The target was a helix-turn-helix protein from Hyphomicrobiales: MRFPDAVAEIRRSLGLTQEQFAEITGTTKRQVAEIETGKANPTVETLQRIAGLFGFSLGFVPRKSSEMQAPKM
The starting design was an antibody Fv, numbered here sequentially along each chain: VH: QVQLVESGGGLVKPGGSLRLSCVSSGFTFSENIMSWVRQAPGGGLEWVANILLNGGNAYYVDSVKGRFTSSRDNTKNSLFLQLNSLRAEDTGIYYCTRMDVQFNNWGQGTLVTVSS VL: DVVLTQSPLSLPVILGQPASISCRSSQSLLDSDGYTYLNWFQQRPGQSPRRLIYKVSNRDSGVPERFSGSGSGTDFTLEISRVEAEDVGIYYCMQALKFPITFGQGTKVEIK

The predicted pose of the binder on its target:
């Protein structure tokens, strides 16, 4: 799942407006909108803060043995 | 159907503490932000707190920050509000609600009275 | 904070006649998703609040058709087309756009 889609899904599934999400995450409504549309390039620190507030963590997941080895970005 | 049942209210002196509970059923508790809303004796409604999914984080109205702590146990479909350093202005009926875009489910409320 | 101001605060009504309650917001309640986040609640004597209307004009399930909501921007209205005895109680508007969530002062509806 792409980061913009994951962020949008978290917000919507929780019943939060973009205004409310921005308040909880310490961002702005503009930043939230740009993250969700893929226009923003948020830092890992920002994504970790957002993920942690809602019980998620950022990490690397192993690829299946049949796939090429590459760092997940 | 959705049910929310609050308990733990009572009479307490200023500076005292209470622990409120809310037991839920009829929806997937673990997937919903839950809220506390209180109603003053004059009828005024005030949102108090949102409790995020895993119970690790909550967001509070300024008047209760540092005094109230909310938590949840998703395995028991239960929501909690620890009320510390209570003041007379905290007197009211405390409702748990399901945080939704529109706040569509409310419990019956539990009465907290803070009086000398 | 968003301040909601209701008018009137006390509304004596005659059974079978229309009634109207106003709610004015200190800020626009429109989100970037195109929806306006103003809700109406009814609280009958001795009961918890019950949502009647969400997002300005949408009736909740089980809410009689005599209740309707309208408005835009900062000005909103709840209408009861023909008041019934069970409509006695206090009505609140609420903004659900931004934190802190805030409510109007309430309008007490009572039969003359």
């Amino acid at each position: 799942m792409r980061f913009p889609d994951a962020v949008a899904e978290i917000r919507r599934s929780l019943g939060l407006t973009q205004e409310q999400f921005a308040e909880i995450t310490g961002t702005t409504k503009r930043q939230v909108a740009e993250i969700e549309t893929g226009k923003a390039n948020p830092t890992v620190e920002t994504l970790q803060r957002i993920a942690g507030l809602f019980g998620f963590s950022l990490g690397f997941v192993p690829r299946k043995s049949s796939e090429m080895q590459a760092p997940k970005m | 159907q959705v049910q929310l049942v609050e308990s733990g209210g009572g009479l307490v002196k200023p500076g005292g503490s209470l622990r409120l509970s809310c037991v839920s059923s009829g929806f997937t508790f673990s997937e919903n932000i839950m809220s506390w809303v209180r109603q003053a004796p004059g009828g005024g409604l005030e949102w108090v707190a949102n409790i995020l999914l895993n119970g690790g984080n909550a967001y509070y109205v300024d008047s209760v920050k540092g005094r109230f702590t909310s938590s949840r146990d998703n395995t028991k479909n239960s929501l909690f509000l620890q009320l510390n350093s209570l003041r007379a202005e905290d007197t009211g009926i405390y409702y748990c609600t399901r945080m939704d875009v529109q706040f569509n489910n409310w419990g019956q409320g539990t009465l907290v009275t803070v009086s000398s | 904070d968003v301040v909601l101001t209701q008018s009137p605060l006390s509304l004596p009504v005659i059974l079978g006649q229309p009634a109207s309650i106003s709610c004015r917001s200190s800020q626009s309640l429109l989100d970037s998703d195109g929806y306006t986040y103003l809700n109406w609640f009814q609280q009958r004597p001795g009961q918890s609040p019950r949502r009647l209307i969400y997002k300005v004009s949408n009736r909740d399930s089980g809410v009689p058709e005599r209740f309707s909501g309208s408005g835009s921007g900062t000005d909103f209205t709840l209408e009861i087309s023909r008041v019934e005895a069970e409509d006695v109680g206090i009505y609140y508007c609420m903004q659900a756009l931004k934190f802190p969530i805030t409510f109007g002062q309430g309008t007490k509806v009572e039969i003359k």
Every structure was modelled, and whether a mutation strengthened, weakened or preserved binding was likewise judged by computation, never by experiment.

The first variant combined heavy-chain Leu53Ile with light-chain Asp31Glu and Phe99Trp. The parent, here the starting design, had no reliably modelled complex, so the contacts of the old residues could not be assigned. The variant ranked worse, and the parent was kept. Its own placement on the target was equally uncertain, so the contacts offered no explanation for the result.

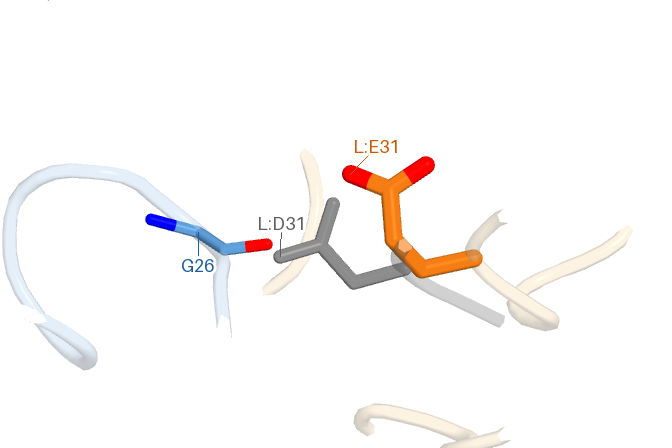
Light-chain Asp31Glu near target Gly26, with the old binder laid onto the new pose; the old side chain is gray, the new one orange and the target blue. These views use one predicted model apiece and draw its polar contacts as dashes; the description keeps to bonds found in a majority of the models.

The second variant carried light-chain Ala96Leu + Lys98Tyr, two neighbouring changes in CDR-L3. What Ala96 and Lys98 touched in the parent was still unknown. By the score the variant was inferior, and neither mutation was carried forward. The new contacts could not be assigned either; loss of the positive charge of Lys98 was one possible cause, but the model could not support it.

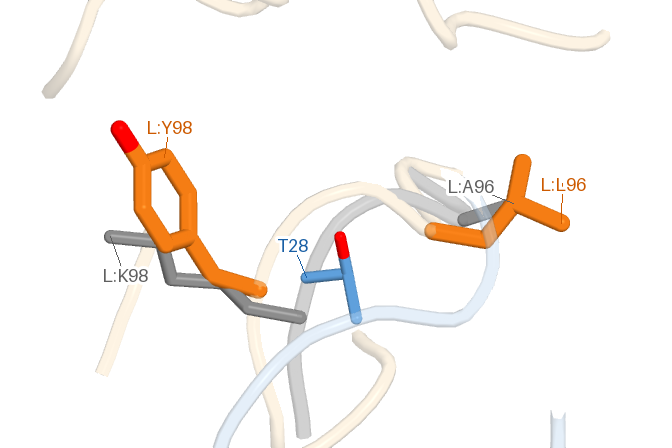
Light-chain Ala96Leu and Lys98Tyr near target Thr28, with the old binder laid onto the new pose.

Heavy-chain Asp100Tyr, in CDR-H3, was then paired with light-chain Ile101Leu, in CDR-L3. Neither old residue had contacts that could be assigned. Predicted binding was improved, and both mutations passed into the parent. The complex could now be described: heavy-chain Tyr100 made slight contact with target Arg12, Ser13, Leu14 and Gly15, and light-chain Leu101 grazed Gln20. Removing a negative charge beside the uncharged Leu14 and Gly15 may have helped, although the nearby Arg12 might have been expected to favor Asp.

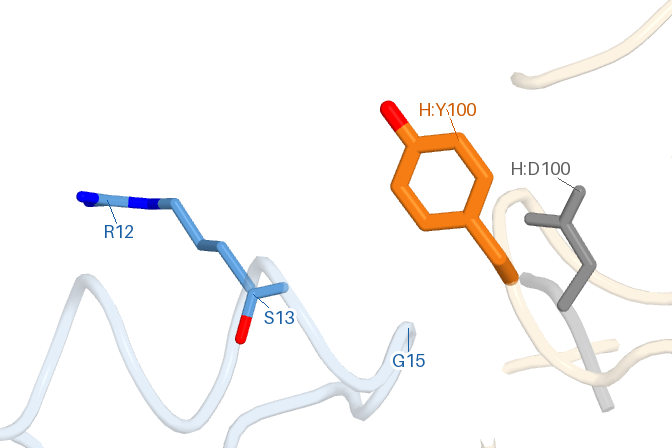
Heavy-chain Asp100Tyr near target Arg12, Ser13 and Gly15.

The fourth variant joined heavy-chain Gln102Arg to light-chain Asp31Gln + Tyr37Arg. In the parent, heavy-chain Gln102 lightly touched target Gly15, and light-chain Tyr37 packed against Thr17. Light-chain Asp31 packed against Gln18 and hydrogen-bonded through its side chain to the backbone of Gln18 and Glu19, while its negative charge lay close to that of Glu19. Predicted binding was greatly reduced, and the parent stood. No dependable pose was obtained for the variant. Shifting the binder toward positive charge, opposite a surface containing Arg11 and Arg12, may have been unfavorable.

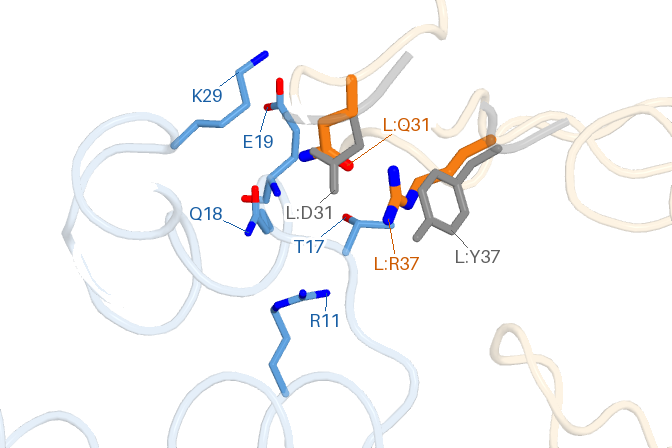
Light-chain Asp31Gln and Tyr37Arg near target Arg11, Thr17, Gln18, Glu19 and Lys29, with the variant laid onto the earlier design's pose.

Next came heavy-chain Tyr59Trp + Gln102Leu with light-chain Asp31His. Heavy-chain Tyr59, in CDR-H2, packed against target Ile24 and hydrogen-bonded to its backbone; Gln102 had its light contact with Gly15, and light-chain Asp31 its contacts with Gln18 and Glu19. The variant ranked far worse than the parent, which was retained. Its contacts could not be read with confidence. Trp is bulkier than Tyr and may have fitted poorly at position 59, but the other two mutations could equally have been responsible.

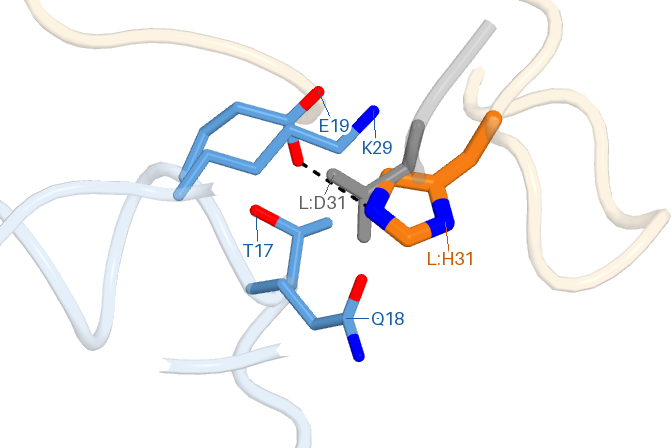
Light-chain Asp31His near target Thr17, Gln18, Glu19 and Lys29.

The sixth variant placed acids in both CDR3 loops: heavy-chain Tyr100Asp and light-chain Leu101Glu. The parent's Tyr100 lightly touched target Arg12, Ser13, Leu14 and Gly15, and its Leu101 did the same with Gln20. These mutations were expected to reduce affinity by a wide margin, and the parent was unchanged. The model gave no trustworthy contacts for either acid. Two added negative charges, set mostly among uncharged residues, may have been poorly accommodated.

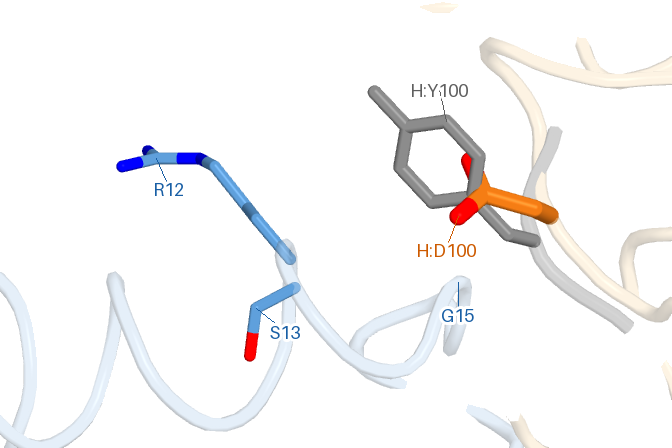
Heavy-chain Tyr100Asp near target Arg12, Ser13 and Gly15, with the variant laid onto the earlier design's pose.

Aromatic residues were introduced by heavy-chain Gln102Tyr and light-chain Lys98Phe. Gln102 brushed target Gly15 in the parent, whereas light-chain Lys98 packed against Glu19 and formed a salt bridge with it. The variant was far inferior by the score, and the parent kept both original residues. Its pose was too uncertain to show replacement contacts. Phe cannot pair with the charge of Glu19 as Lys did, which may account for part of the loss.

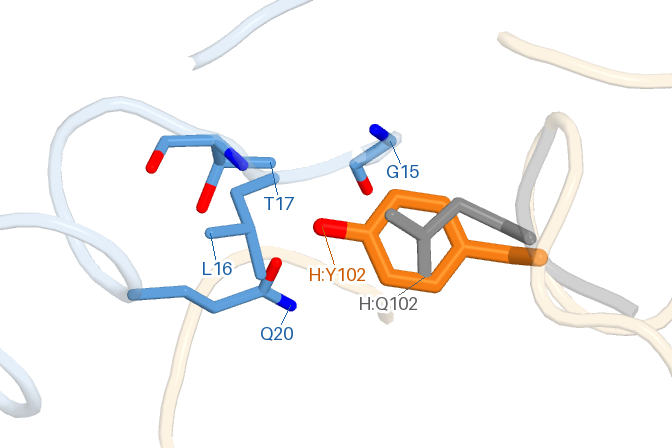
Heavy-chain Gln102Tyr near target Gly15, Leu16, Thr17 and Gln20, with the variant laid onto the earlier design's pose.

Three light-chain mutations followed together: Ser32Tyr + Asp33Tyr + Phe99Asn. In the parent, Ser32 hydrogen-bonded to target Gln18 and packed against Lys29. Asp33 formed a salt bridge with Arg11, packed against Gln18 and hydrogen-bonded to it through its own backbone. Phe99 packed against Gln20, Glu23 and Ile24. Predicted binding was much reduced, so none of the three was adopted. No contacts could be assigned with confidence. Tyr at position 33 lacks the negative charge that had paired with Arg11, a plausible contributor.

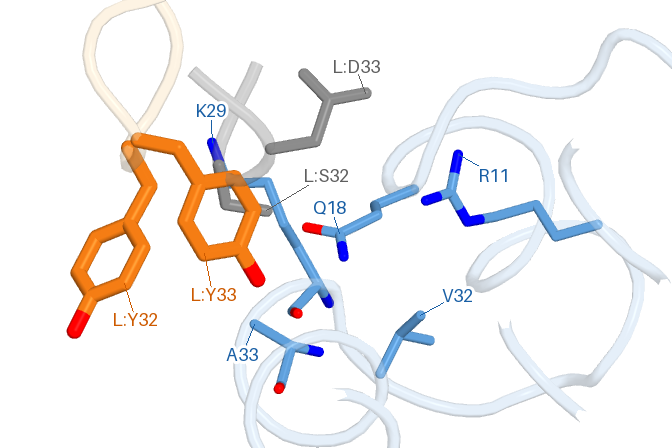
Light-chain Ser32Tyr and Asp33Tyr near target Arg11, Gln18, Lys29, Val32 and Ala33, with the variant laid onto the earlier design's pose.

The ninth variant combined heavy-chain Tyr100Ala + Val101Leu with light-chain Tyr37Asn. Tyr100 had its slight contacts from Arg12 to Gly15 of the target, Val101 grazed Gly15, and light-chain Tyr37 packed against Thr17. The variant ranked better and became the parent with all three mutations. Ala100 made no lasting contact, Leu101 still only grazed Gly15, and Asn37 touched Thr17 lightly. Elsewhere, light-chain Asp31 moved its packing from Gln18 to Thr17 and lost its hydrogen bond, Ser32 packed against Gln18, Asp33 packed against Arg12, and heavy-chain Ile33 lost Leu14. This mixture of gains and losses did not clearly explain the improvement.

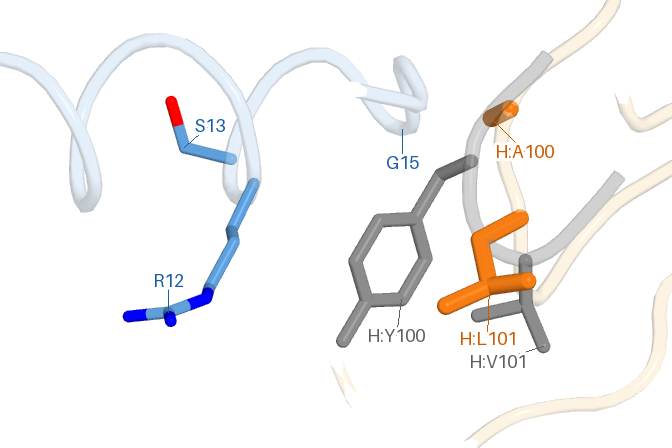
Heavy-chain Tyr100Ala and Val101Leu near target Arg12, Ser13 and Gly15.

Light-chain Leu97Ile + Lys98Gly + Phe99Trp altered three consecutive CDR-L3 residues. Leu97 packed against target Thr17 and Glu19 and hydrogen-bonded to Thr17 through its backbone; Lys98 packed against Glu19, and Phe99 against Gln20, Glu23 and Ile24. The score placed the variant far below the parent, which went forward unaltered. The new complex was not modelled reliably. Gly98 has no side chain to pack against Glu19, a possible cost, though the three changes were not separated.

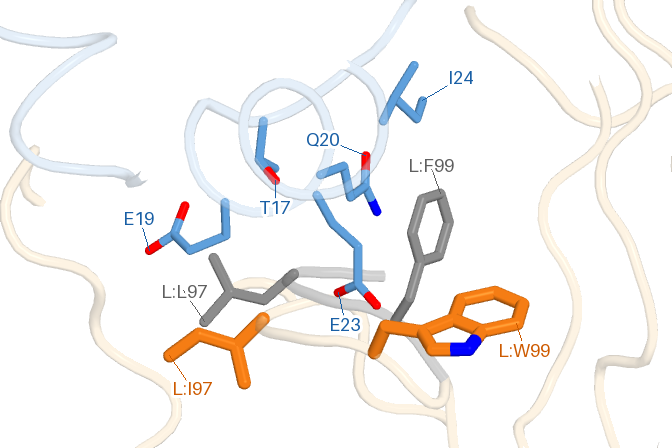
Light-chain Leu97Ile and Phe99Trp near target Thr17, Glu19, Gln20, Glu23 and Ile24, with the variant laid onto the earlier design's pose.

Milder light-chain substitutions came next: Asp33Glu + Asn37Gln + Phe99Tyr. Asp33 formed salt bridges with target Arg11 and Arg12 and packed against Arg12, Asn37 lightly touched Thr17, and Phe99 packed against Gln20, Glu23 and Ile24. Predicted binding was reduced, and the parent remained in place. Glu33 and Tyr99 nevertheless kept the contacts of their predecessors, and Gln37 packed against Thr17, while light-chain Asp31 lost its packing there. The contacts showed no clear reason for the decline.

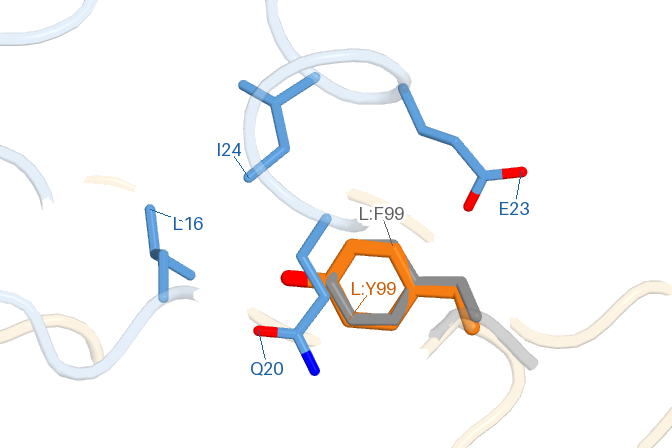
Light-chain Phe99Tyr near target Leu16, Gln20, Glu23 and Ile24.

In the twelfth variant, light-chain Ser32Gln + Phe99Thr + Leu101Arg were tested together. Ser32 hydrogen-bonded to and packed against target Gln18, Phe99 packed against Gln20, Glu23 and Ile24, and Leu101 barely reached Gln20. The mutations were expected to lower affinity substantially and were discarded. No firm contacts emerged from the model. Thr lacks the broad aromatic surface of Phe99, which may have mattered, but the added charge at position 101 remained another candidate.

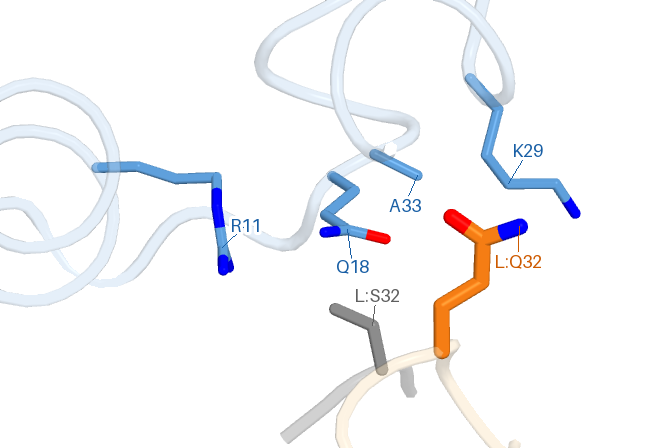
Light-chain Ser32Gln near target Arg11, Gln18, Lys29 and Ala33.

Heavy-chain Ala100Asn was paired with light-chain Asn37Tyr, a return to the original residue at position 37. Ala100 had no lasting target contact, and Asn37 touched Thr17 only lightly. The variant ranked worse, leaving the parent as it was. Asn100 slightly touched Leu14 and Gly15, and Tyr37 packed against Thr17. Light-chain Lys98 gained a salt bridge with Glu19, and Asp31 regained a hydrogen bond to the backbone of Gln18, but its charge again lay near that of Glu19. Ser32 lost its packing on Gln18, and Asp33 lost both its packing and its salt bridge with Arg12. That lost charge pairing may have outweighed the gains.

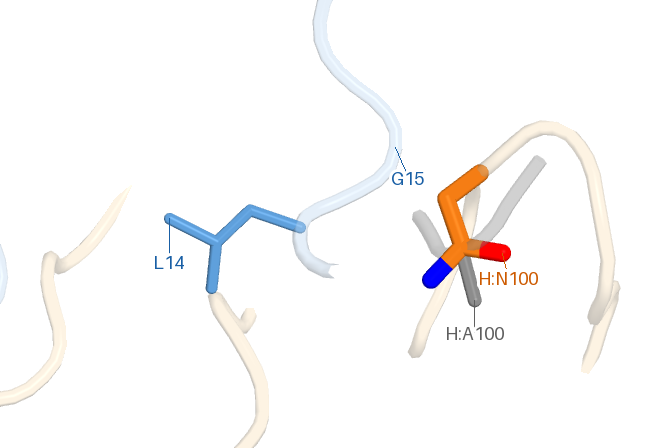
Heavy-chain Ala100Asn near target Leu14 and Gly15, with the old binder laid onto the new pose.

The next variant was confined to the heavy chain: Asn54Phe + Ala100Tyr + Phe103Tyr. Asn54, in CDR-H2, lightly touched target Gly52, Leu53 and Gly55; Ala100 and Phe103 had no lasting contact. Predicted binding was improved, and all three mutations joined the parent. Phe54 packed against Gly55. Tyr100 packed against Gly15, Leu16 and Gln20 and hydrogen-bonded to Gln20, while the neighbouring Leu101 gained packing on Ser13 and Leu14. Tyr103 still made no lasting contact. The larger aromatic surface at positions 54 and 100 probably contributed, but their effects were not separated.

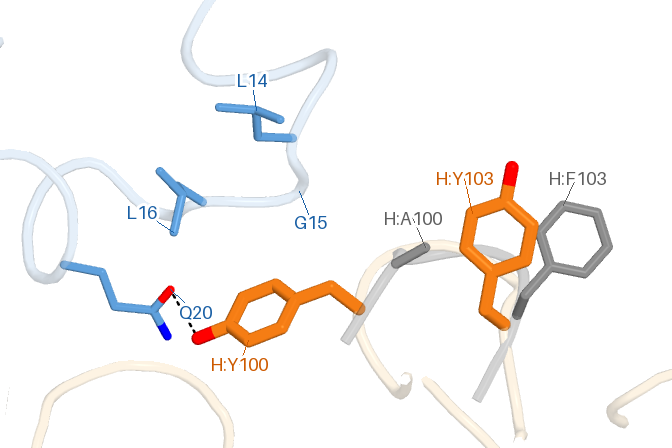
Heavy-chain Ala100Tyr and Phe103Tyr near target Leu14, Gly15, Leu16 and Gln20.

Heavy-chain Phe54Asp was combined with light-chain Asp31Glu. Phe54 packed against target Gly55, and light-chain Asp31 against Thr17. The variant was ranked far worse, and the parent was retained. Asp54 made only slight contact with Gly52 and Leu53, whereas Glu31 still packed against Thr17. Heavy-chain Ile33 and Leu52 gained packing on Leu14 and Phe54 of the target, but light-chain Ser32, Asp33 and Leu97 lost packing on Gln18, Arg12 and Thr17, respectively. A charged residue in place of a nonpolar one beside Gly52 and Leu53 may have been unfavorable.

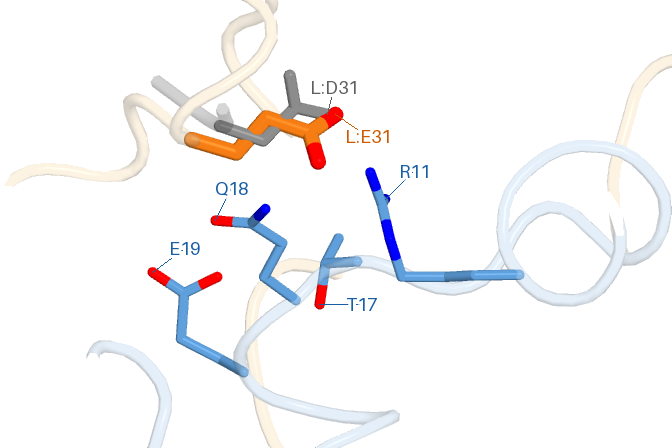
Light-chain Asp31Glu near target Arg11, Thr17, Gln18 and Glu19.

The best design was therefore the parent that entered this last comparison. It carried heavy-chain Asn54Phe + Asp100Tyr + Val101Leu + Phe103Tyr and light-chain Tyr37Asn + Ile101Leu, and ranked far better than the starting design, with a moderately confident modelled interface: VH: QVQLVESGGGLVKPGGSLRLSCVSSGFTFSENIMSWVRQAPGGGLEWVANILLFGGNAYYVDSVKGRFTSSRDNTKNSLFLQLNSLRAEDTGIYYCTRMYLQYNNWGQGTLVTVSS VL: DVVLTQSPLSLPVILGQPASISCRSSQSLLDSDGYTNLNWFQQRPGQSPRRLIYKVSNRDSGVPERFSGSGSGTDFTLEISRVEAEDVGIYYCMQALKFPLTFGQGTKVEIK

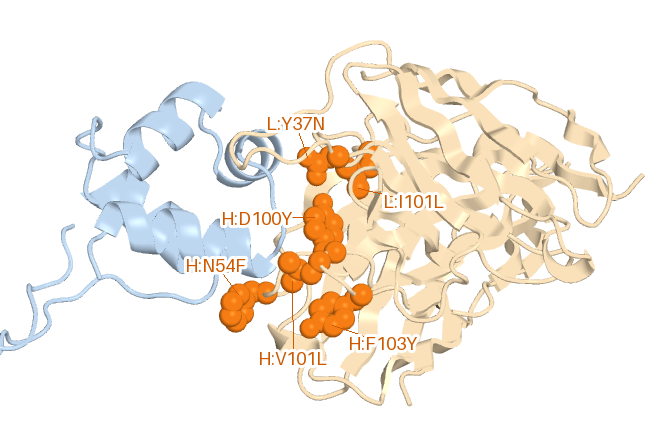
The whole final complex, with the target pale blue, the binder pale orange and the side chains that differ from the start shown as orange spheres.

Taken together, the predictions favored a binder that met the target's Arg11 and Arg12 with an acid at light-chain position 33, where Asp served in the final design and Glu preserved the salt bridges. They favored Phe at light-chain position 99, against Gln20, Glu23 and Ile24, and Leu97 and Lys98 alongside Thr17 and Glu19. In the heavy chain, Tyr59 contacted Glu23, Phe54 packed against Gly55, and Tyr100 and Leu101 covered the stretch from Ser13 to Leu16 together with Gln20. Position 100 also tolerated Ala in one improved combination, so Tyr was not strictly required, but Asp there was disfavored in both comparisons. Acidic or basic residues at light-chain position 101, and Asp at heavy-chain position 54, were best avoided. Replacements of heavy-chain Gln102 and light-chain Asp31 appeared only in variants that ranked worse, which argued for leaving both alone. Because every variant combined mutations, these preferences remained provisional for any single position.